The binder covers a largely helical surface of the flagellar protein FliT from an unclassified Rhodanobacter, where hydrophobic side chains lie among charged and polar ones. It is a 72-residue minibinder built mainly from two helices. All structures and binding effects described here are computed, not measured in a laboratory.

Target sequence: MSDSAYAGLQRALDITLQMLAASADGQWQQVAELEAERQPCIRQHGDDQRSRELLTTLHQHNEHLLKRADVAREALERELSQHKYNHRALNVYIASSG

Starting binder: MRREERERLRRRLEKIEKRLVSALRLLRRVEHHGGSSKEERKAALALLRLLIKMLLSNFILIVVEIRREEEE

The two are predicted to dock like this:
């Protein structure tokens, strides 16, 4: 039924908004726990107008999340490759708000 | 418009593939790098695992969009 798929996508959107908030605070472990809950919801989809709008919104937010995560990845990769100051780099990217 | 939209979505898939390859490359560096602390390696692996999972989610969303455009 399309209502079940739509409800799954709505839950995915709610989780995505929580992931955006957690990522802004640098809480990537929380983002990872939320992604584990989100992924099965994304696999469900409907073909009605409400589902199309949800899918588009999810895509835009997911792109934003990916940009933030990619910046964190790039910075962490640089620090690991250079061995400059492991503890400081880790605090900035993973536990900066902690 | 459908053809142009499909091509745009395919380019997004190519970008996701490149990001996935980059993430996997970092994973190999972390696995083979002996100088990092245990906590740094654990944190790096957690972030990489998250990146890969979010890229899979984005891939699913793009595939669903392509299938929708083909049905129209």
């Amino acid at each position: 039924m399309s209502d079940s798929a739509y409800a799954g996508l709505q839950r995915a959107l709610d989780i995505t908004l929580q992931m955006l908030a957690a990522s802004a605070d640098g809480q990537w472990q929380q983002v990872a726990e939320l992604e584990a809950e989100r992924q099965p919801c994304i696999r469900q989809h409907g073909d009605d107008q409400r589902s199309r709008e949800l899918l588009t919104t999810l895509h835009q937010h997911n792109e934003h999340l990916l940009k933030r995560a990619d910046v964190a990845r790039e910075a962490l990769e640089r620090e690991l490759s250079q061995h400059k100051y492991n503890h400081r780099a880790l605090n900035v990217y993973i536990a900066s708000s902690g | 418009m459908r053809r142009e939209e499909r091509e745009r979505l395919r380019r997004r898939l190519e970008k996701i593939e490149k990001r996935l390859v980059s993430a996997l490359r970092l994973l190999r560096r972390v696995e083979h790098h002996g100088g990092s602390s245990k906590e740094e390696r654990k944190a790096a692996l957690a972030l990489l695992r998250l990146l890969i999972k979010m890229l899979l989610s984005n891939f699913i969303l793009i595939v669903v969009e392509i299938r929708r455009e083909e049905e129209e």

Each candidate adds mutations to the best design so far and is compared with it. Mutations are always in the binder and come in pairs, so their separate effects are uncertain.

## Candidate 1

R12M/I62T leaves predicted binding about unchanged. Both original residues touch target H59, R12 from the first helix and I62 from the second. Methionine gives up the arginine's hydrogen bond and packing, while the threonine gains a hydrogen bond to the same histidine. The changes may offset each other, and the starting design is kept.

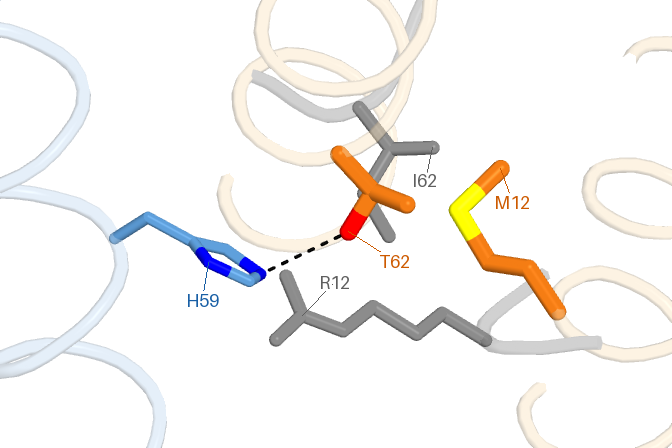
R12M/I62T beside target H59, with old side chains in gray, new ones in orange and target residues in blue. Dashes in these pictures mark polar contacts in a single prediction; some don't hold up in repeat predictions, and the text doesn't count them.

## Candidate 2

With E40Q/L47K, predicted affinity falls. In the second helix, E40 rests against target L90, and L47 against target W28 and A72. The candidate cannot be placed reliably, so its contacts are unknown. A plausible cause is the cost of putting a charged lysine against a hydrophobic patch.

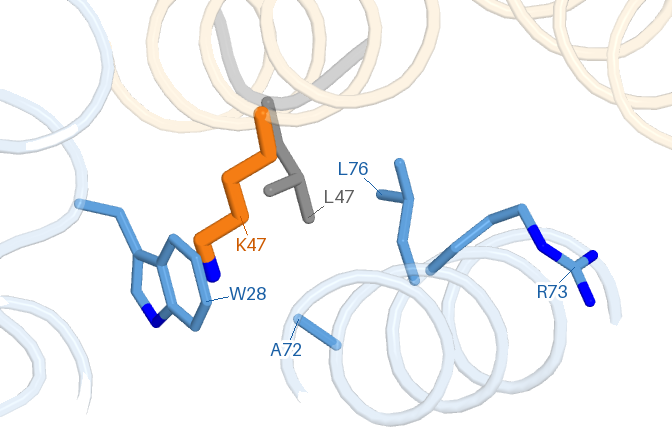
L47K with target W28, A72, R73 and L76.

## Candidate 3

S57R/L61I greatly improves predicted binding. In the second helix, S57 hydrogen-bonds to target E35 and Q39. Arginine instead forms a salt bridge with E35, despite lying near the positive target R38. Position 61 loses its packing against target I42 and L58.

The whole binder also shifts. R12 leaves target H59, while binder A46, L47 and L48 gain contacts with target Q29, A69 and L76, respectively. The benefit may owe as much to this new seating as to the salt bridge. Both mutations are carried forward.

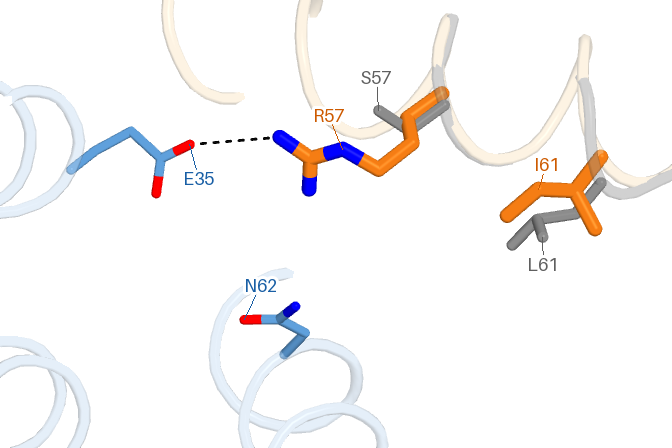
S57R/L61I with target E35 and N62, the old binder overlaid on the new pose.

## Candidate 4

Predicted affinity rises with S36L/E40L. In the shifted pose, neither S36 in the connecting loop nor E40 early in the second helix holds a steady contact. L40 now lies against target Y85, and L36 grazes target L80 and Y85. Leucines suit these aromatic and aliphatic partners and probably extend the hydrophobic interface. This becomes the best design so far.

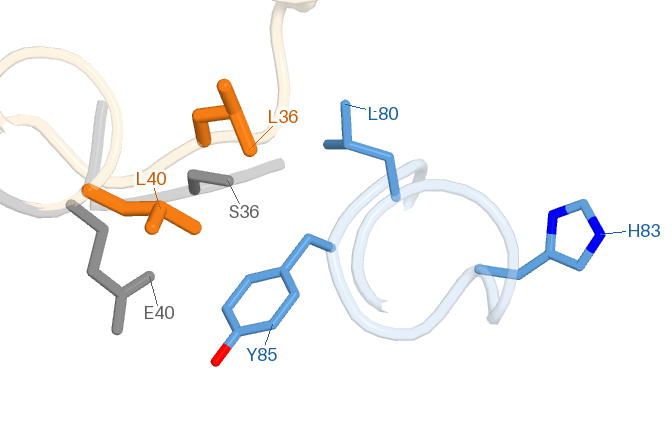
S36L/E40L near target L80, H83 and Y85.

## Candidate 5

S37P/I60Q reduces predicted binding. Neither loop position 37 nor helical position 60 has a lasting target contact before or after. Elsewhere, binder K42 loses contact with target Q29, and binder K53 loses its salt bridge to target E35. Proline may constrain the loop unfavorably, but local contacts do not explain the result.

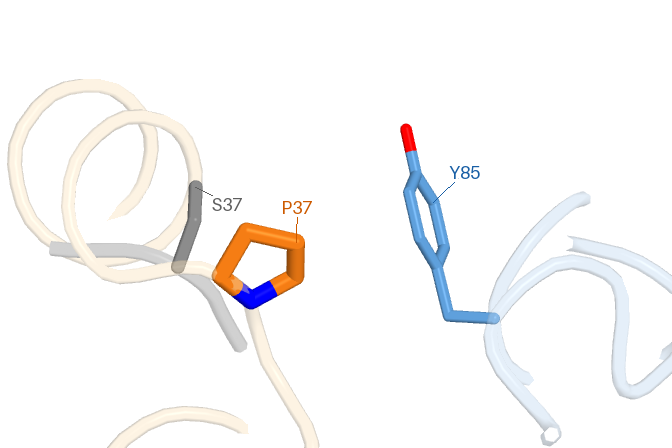
S37P with target Y85.

## Candidate 6

For V30L/N58S, predicted affinity falls. V30, in the first helix, brushes target L76 and L80, and leucine brushes only L80, although binder L26 gains contact there. N58, in the second helix, lightly touches target E63 and L66. The shorter serine no longer reaches E63, but such faint contacts offer only a weak explanation.

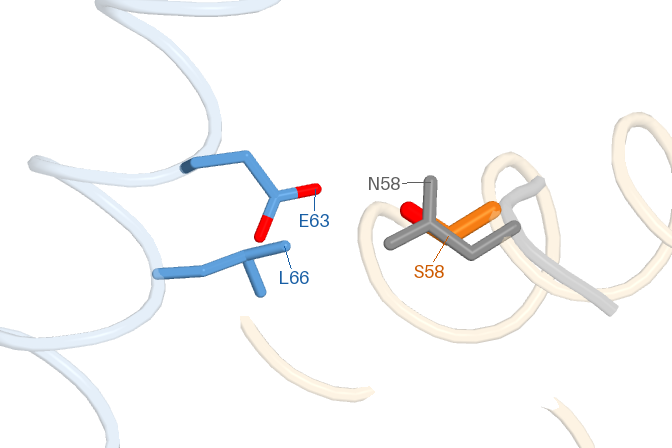
N58S with target E63 and L66.

## Candidate 7

Predicted binding is reduced by A23N/L36V. In the first helix, asparagine turns a marginal contact with target R73 into a hydrogen bond. In the loop, valine skims target L80 and H83 rather than L80 and Y85. The K53 salt bridge also disappears. The added hydrogen bond apparently does not compensate for the other changes.

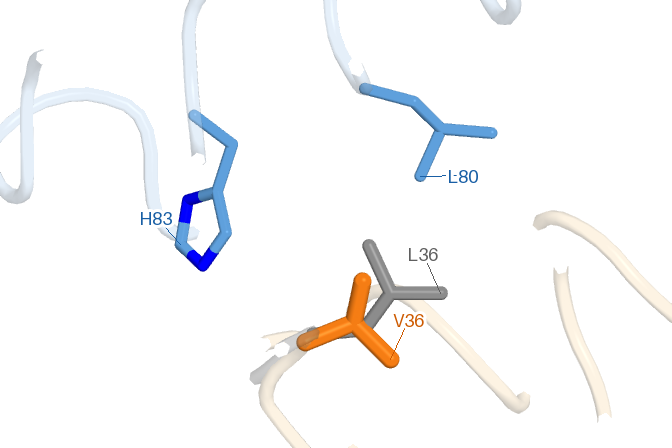
L36V with target L80 and H83, the old binder overlaid on the new pose.

## Candidate 8

R19F/N58H greatly reduces predicted binding. R19, in the first helix, forms a salt bridge with target D70, which the uncharged phenylalanine only grazes. H58 gains a hydrogen bond to target E63, but K53 again loses its partner. The lost charge pairs probably outweigh the new bond.

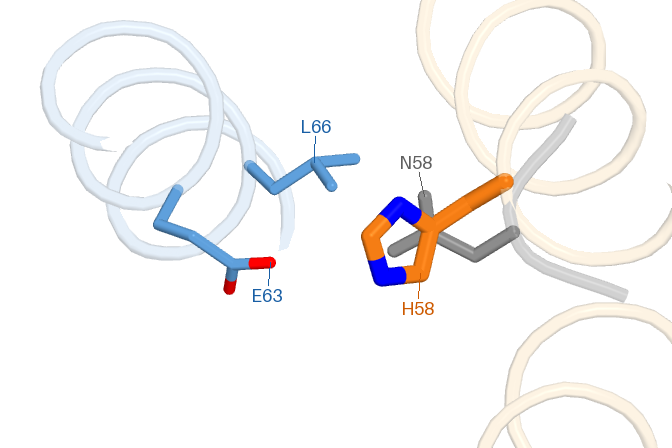
N58H with target E63 and L66.

## Candidate 9

Predicted affinity falls sharply with L36M/L47S, and the binder's placement becomes uncertain. L36 has only light contacts, whereas L47 sits against target W28, A69 and A72. A small, polar serine would leave that patch poorly filled. Together with L47K, this suggests a need for hydrophobic bulk at position 47, though neither mutation is tested alone.

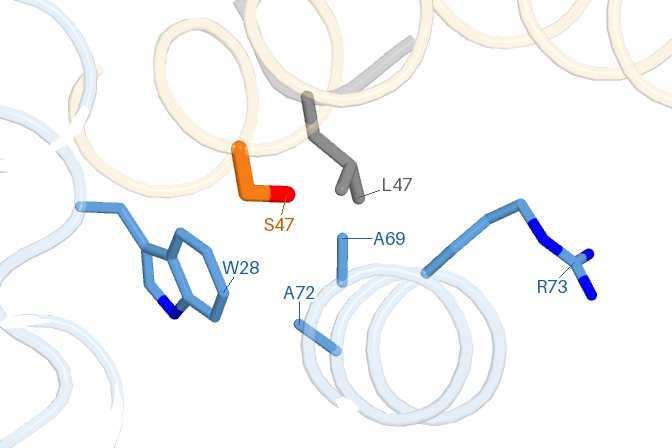
L47S with target W28, A69, A72 and R73.

## Candidate 10

L50A/R57H lowers predicted affinity. L50, in the second helix, contacts target W28, V31 and E35, while alanine reaches only V31 and A32. In the best design so far, R57 merely brushes target N62, and histidine hydrogen-bonds to target E35 and touches target I42. Losing the cover over W28, along with the K42 contact and K53 salt bridge, may cost more than histidine supplies.

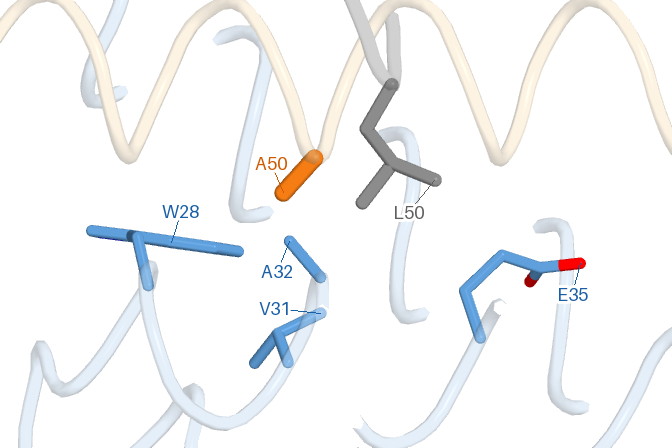
L50A with target W28, V31, A32 and E35.

## Candidate 11

With A23V/M54V, predicted binding is greatly reduced. A23 only just reaches target R73, while M54, in the second helix, nestles against target L65 and L66. No reliable complex emerges. Valine is hydrophobic too, but it is shorter and less favorable in a helix, so it may be unable to stand in for the flexible methionine.

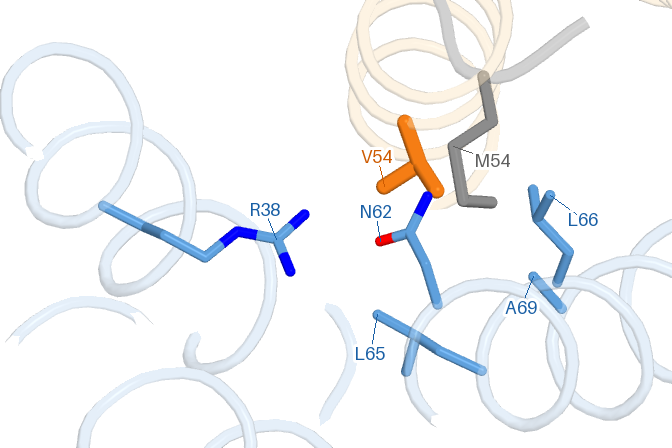
M54V with target R38, N62, L65, L66 and A69.

## Candidate 12

L26E/A44L brings a steep fall in predicted affinity and leaves the pose unresolved. L26, in the first helix, lies against target L76 and E77, and A44, in the second, also meets L76. Glutamate would put negative charge beside a leucine and another glutamate, while L44 could crowd a space that fits alanine. Either might disrupt the interface.

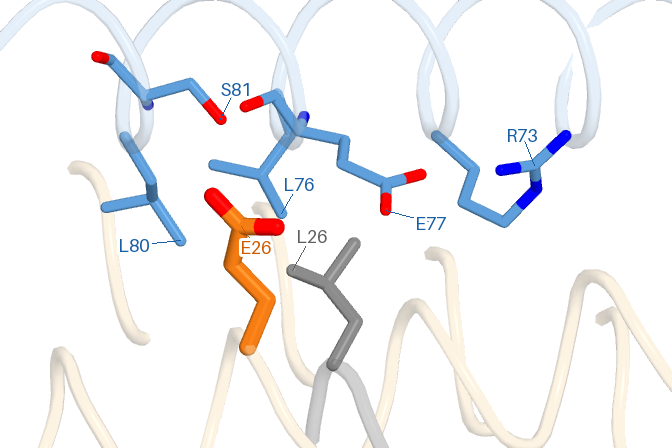
L26E with target R73, L76, E77, L80 and S81, the variant overlaid on the earlier design's pose.

## Candidate 13

Predicted binding is much reduced by R19H/A46L, again without a dependable pose. Histidine, shorter and mostly neutral, is unlikely to preserve the salt bridge from R19 to target D70. A46, in the second helix, already touches target Q29, so leucine may be too large.

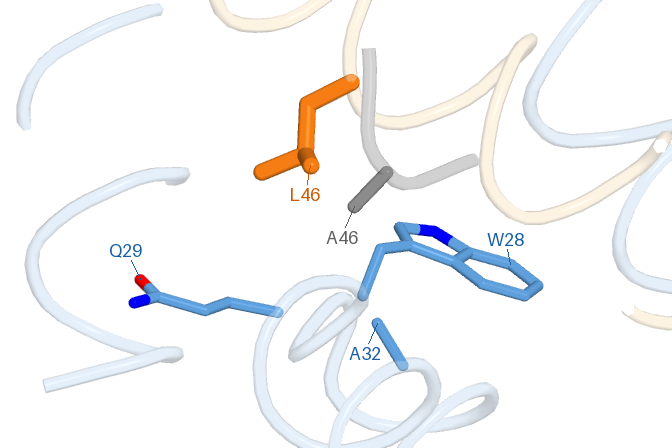
A46L with target W28, Q29 and A32.

## Candidate 14

With R19D/N58W, predicted affinity falls. Aspartate makes no steady contact and could be repelled by target D70, the former partner of R19. Tryptophan replaces the light contacts of N58 with packing against target H59 and L66, while the K53 salt bridge is lost. All three replacements of R19 accompany a decline, which supports a role for its positive charge without isolating it.

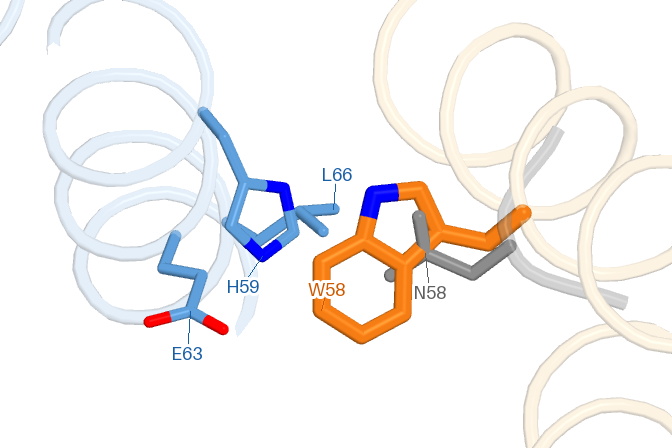
N58W with target H59, E63 and L66.

## Candidate 15

N58Q/E72Q improves predicted binding. Glutamine at 58 is one methylene longer than asparagine, and it both hydrogen-bonds to target E63 and rests against target L66. Serine, histidine and tryptophan do not achieve this combination, which may explain the gain. Binder L47 also picks up target I94. Position 72, at the binder's C-terminus, has no steady contact either way. Both mutations are carried forward.

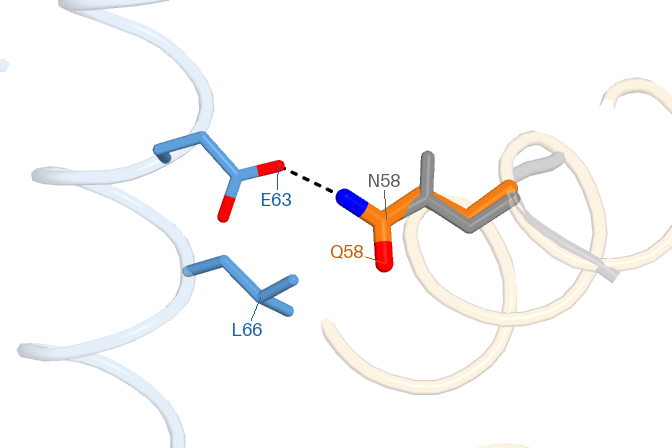
N58Q with target E63 and L66.

## Candidate 16

After R41K/R68V, predicted binding is essentially unchanged. Both positions lie in the second helix and make no lasting target contact before or after, which probably explains the tolerance. The mutations are not kept.

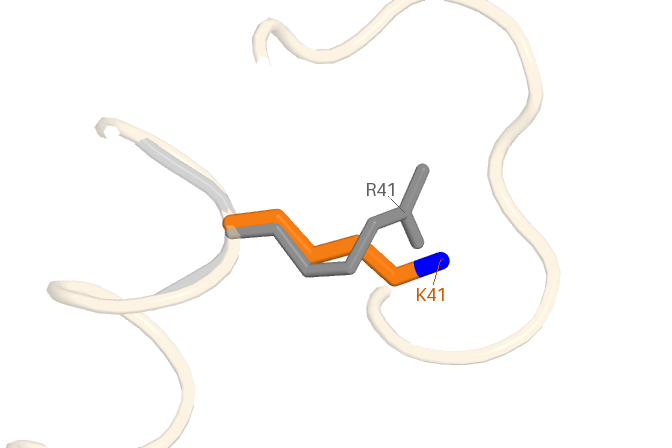
R41K, with no target residue close enough to be drawn.

## What the target favors

The best design overall is candidate 15, which carries S36L/E40L/S57R/N58Q/L61I/E72Q. Its interface is modelled with confidence, and its predicted binding is greatly improved over the start.

Final binder: MRREERERLRRRLEKIEKRLVSALRLLRRVEHHGGLSKELRKAALALLRLLIKMLLRQFIIIVVEIRREEEQ

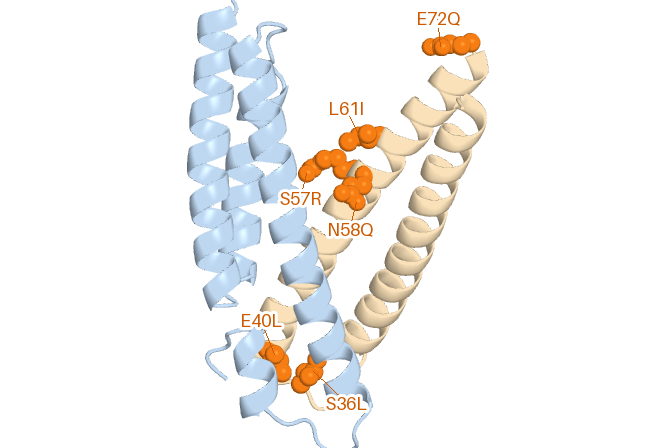
The final complex, with the target in pale blue, the binder in pale orange and side chains that differ from the start as orange spheres.

The predictions favor a hydrophobic face along the binder's second helix. L47 and L50 cover target W28 and its neighbors, L48 and L51 meet target R73, and M54 and L55 lie against target L66. Small alanines suit positions 44 and 46. L26 in the first helix covers target L76 and E77, and leucines at 36 and 40 extend the interface to target Y85.

Around this face, the predictions favor long polar side chains matched to the target's acids. K53 and R57 pair with target E35 in the final model, and Q58 bonds to target E63 while touching L66. Arginine also appears preferable at 19, although its bridge to target D70 is not among the final contacts.

Within the limits of paired mutations, the changes to avoid are charge at 26 or 47, smaller side chains at 47, 50 or 54, added bulk at 44 or 46, and loss of positive charge at 19. A new hydrogen bond does not by itself ensure higher predicted affinity when packing or salt bridges are lost with it.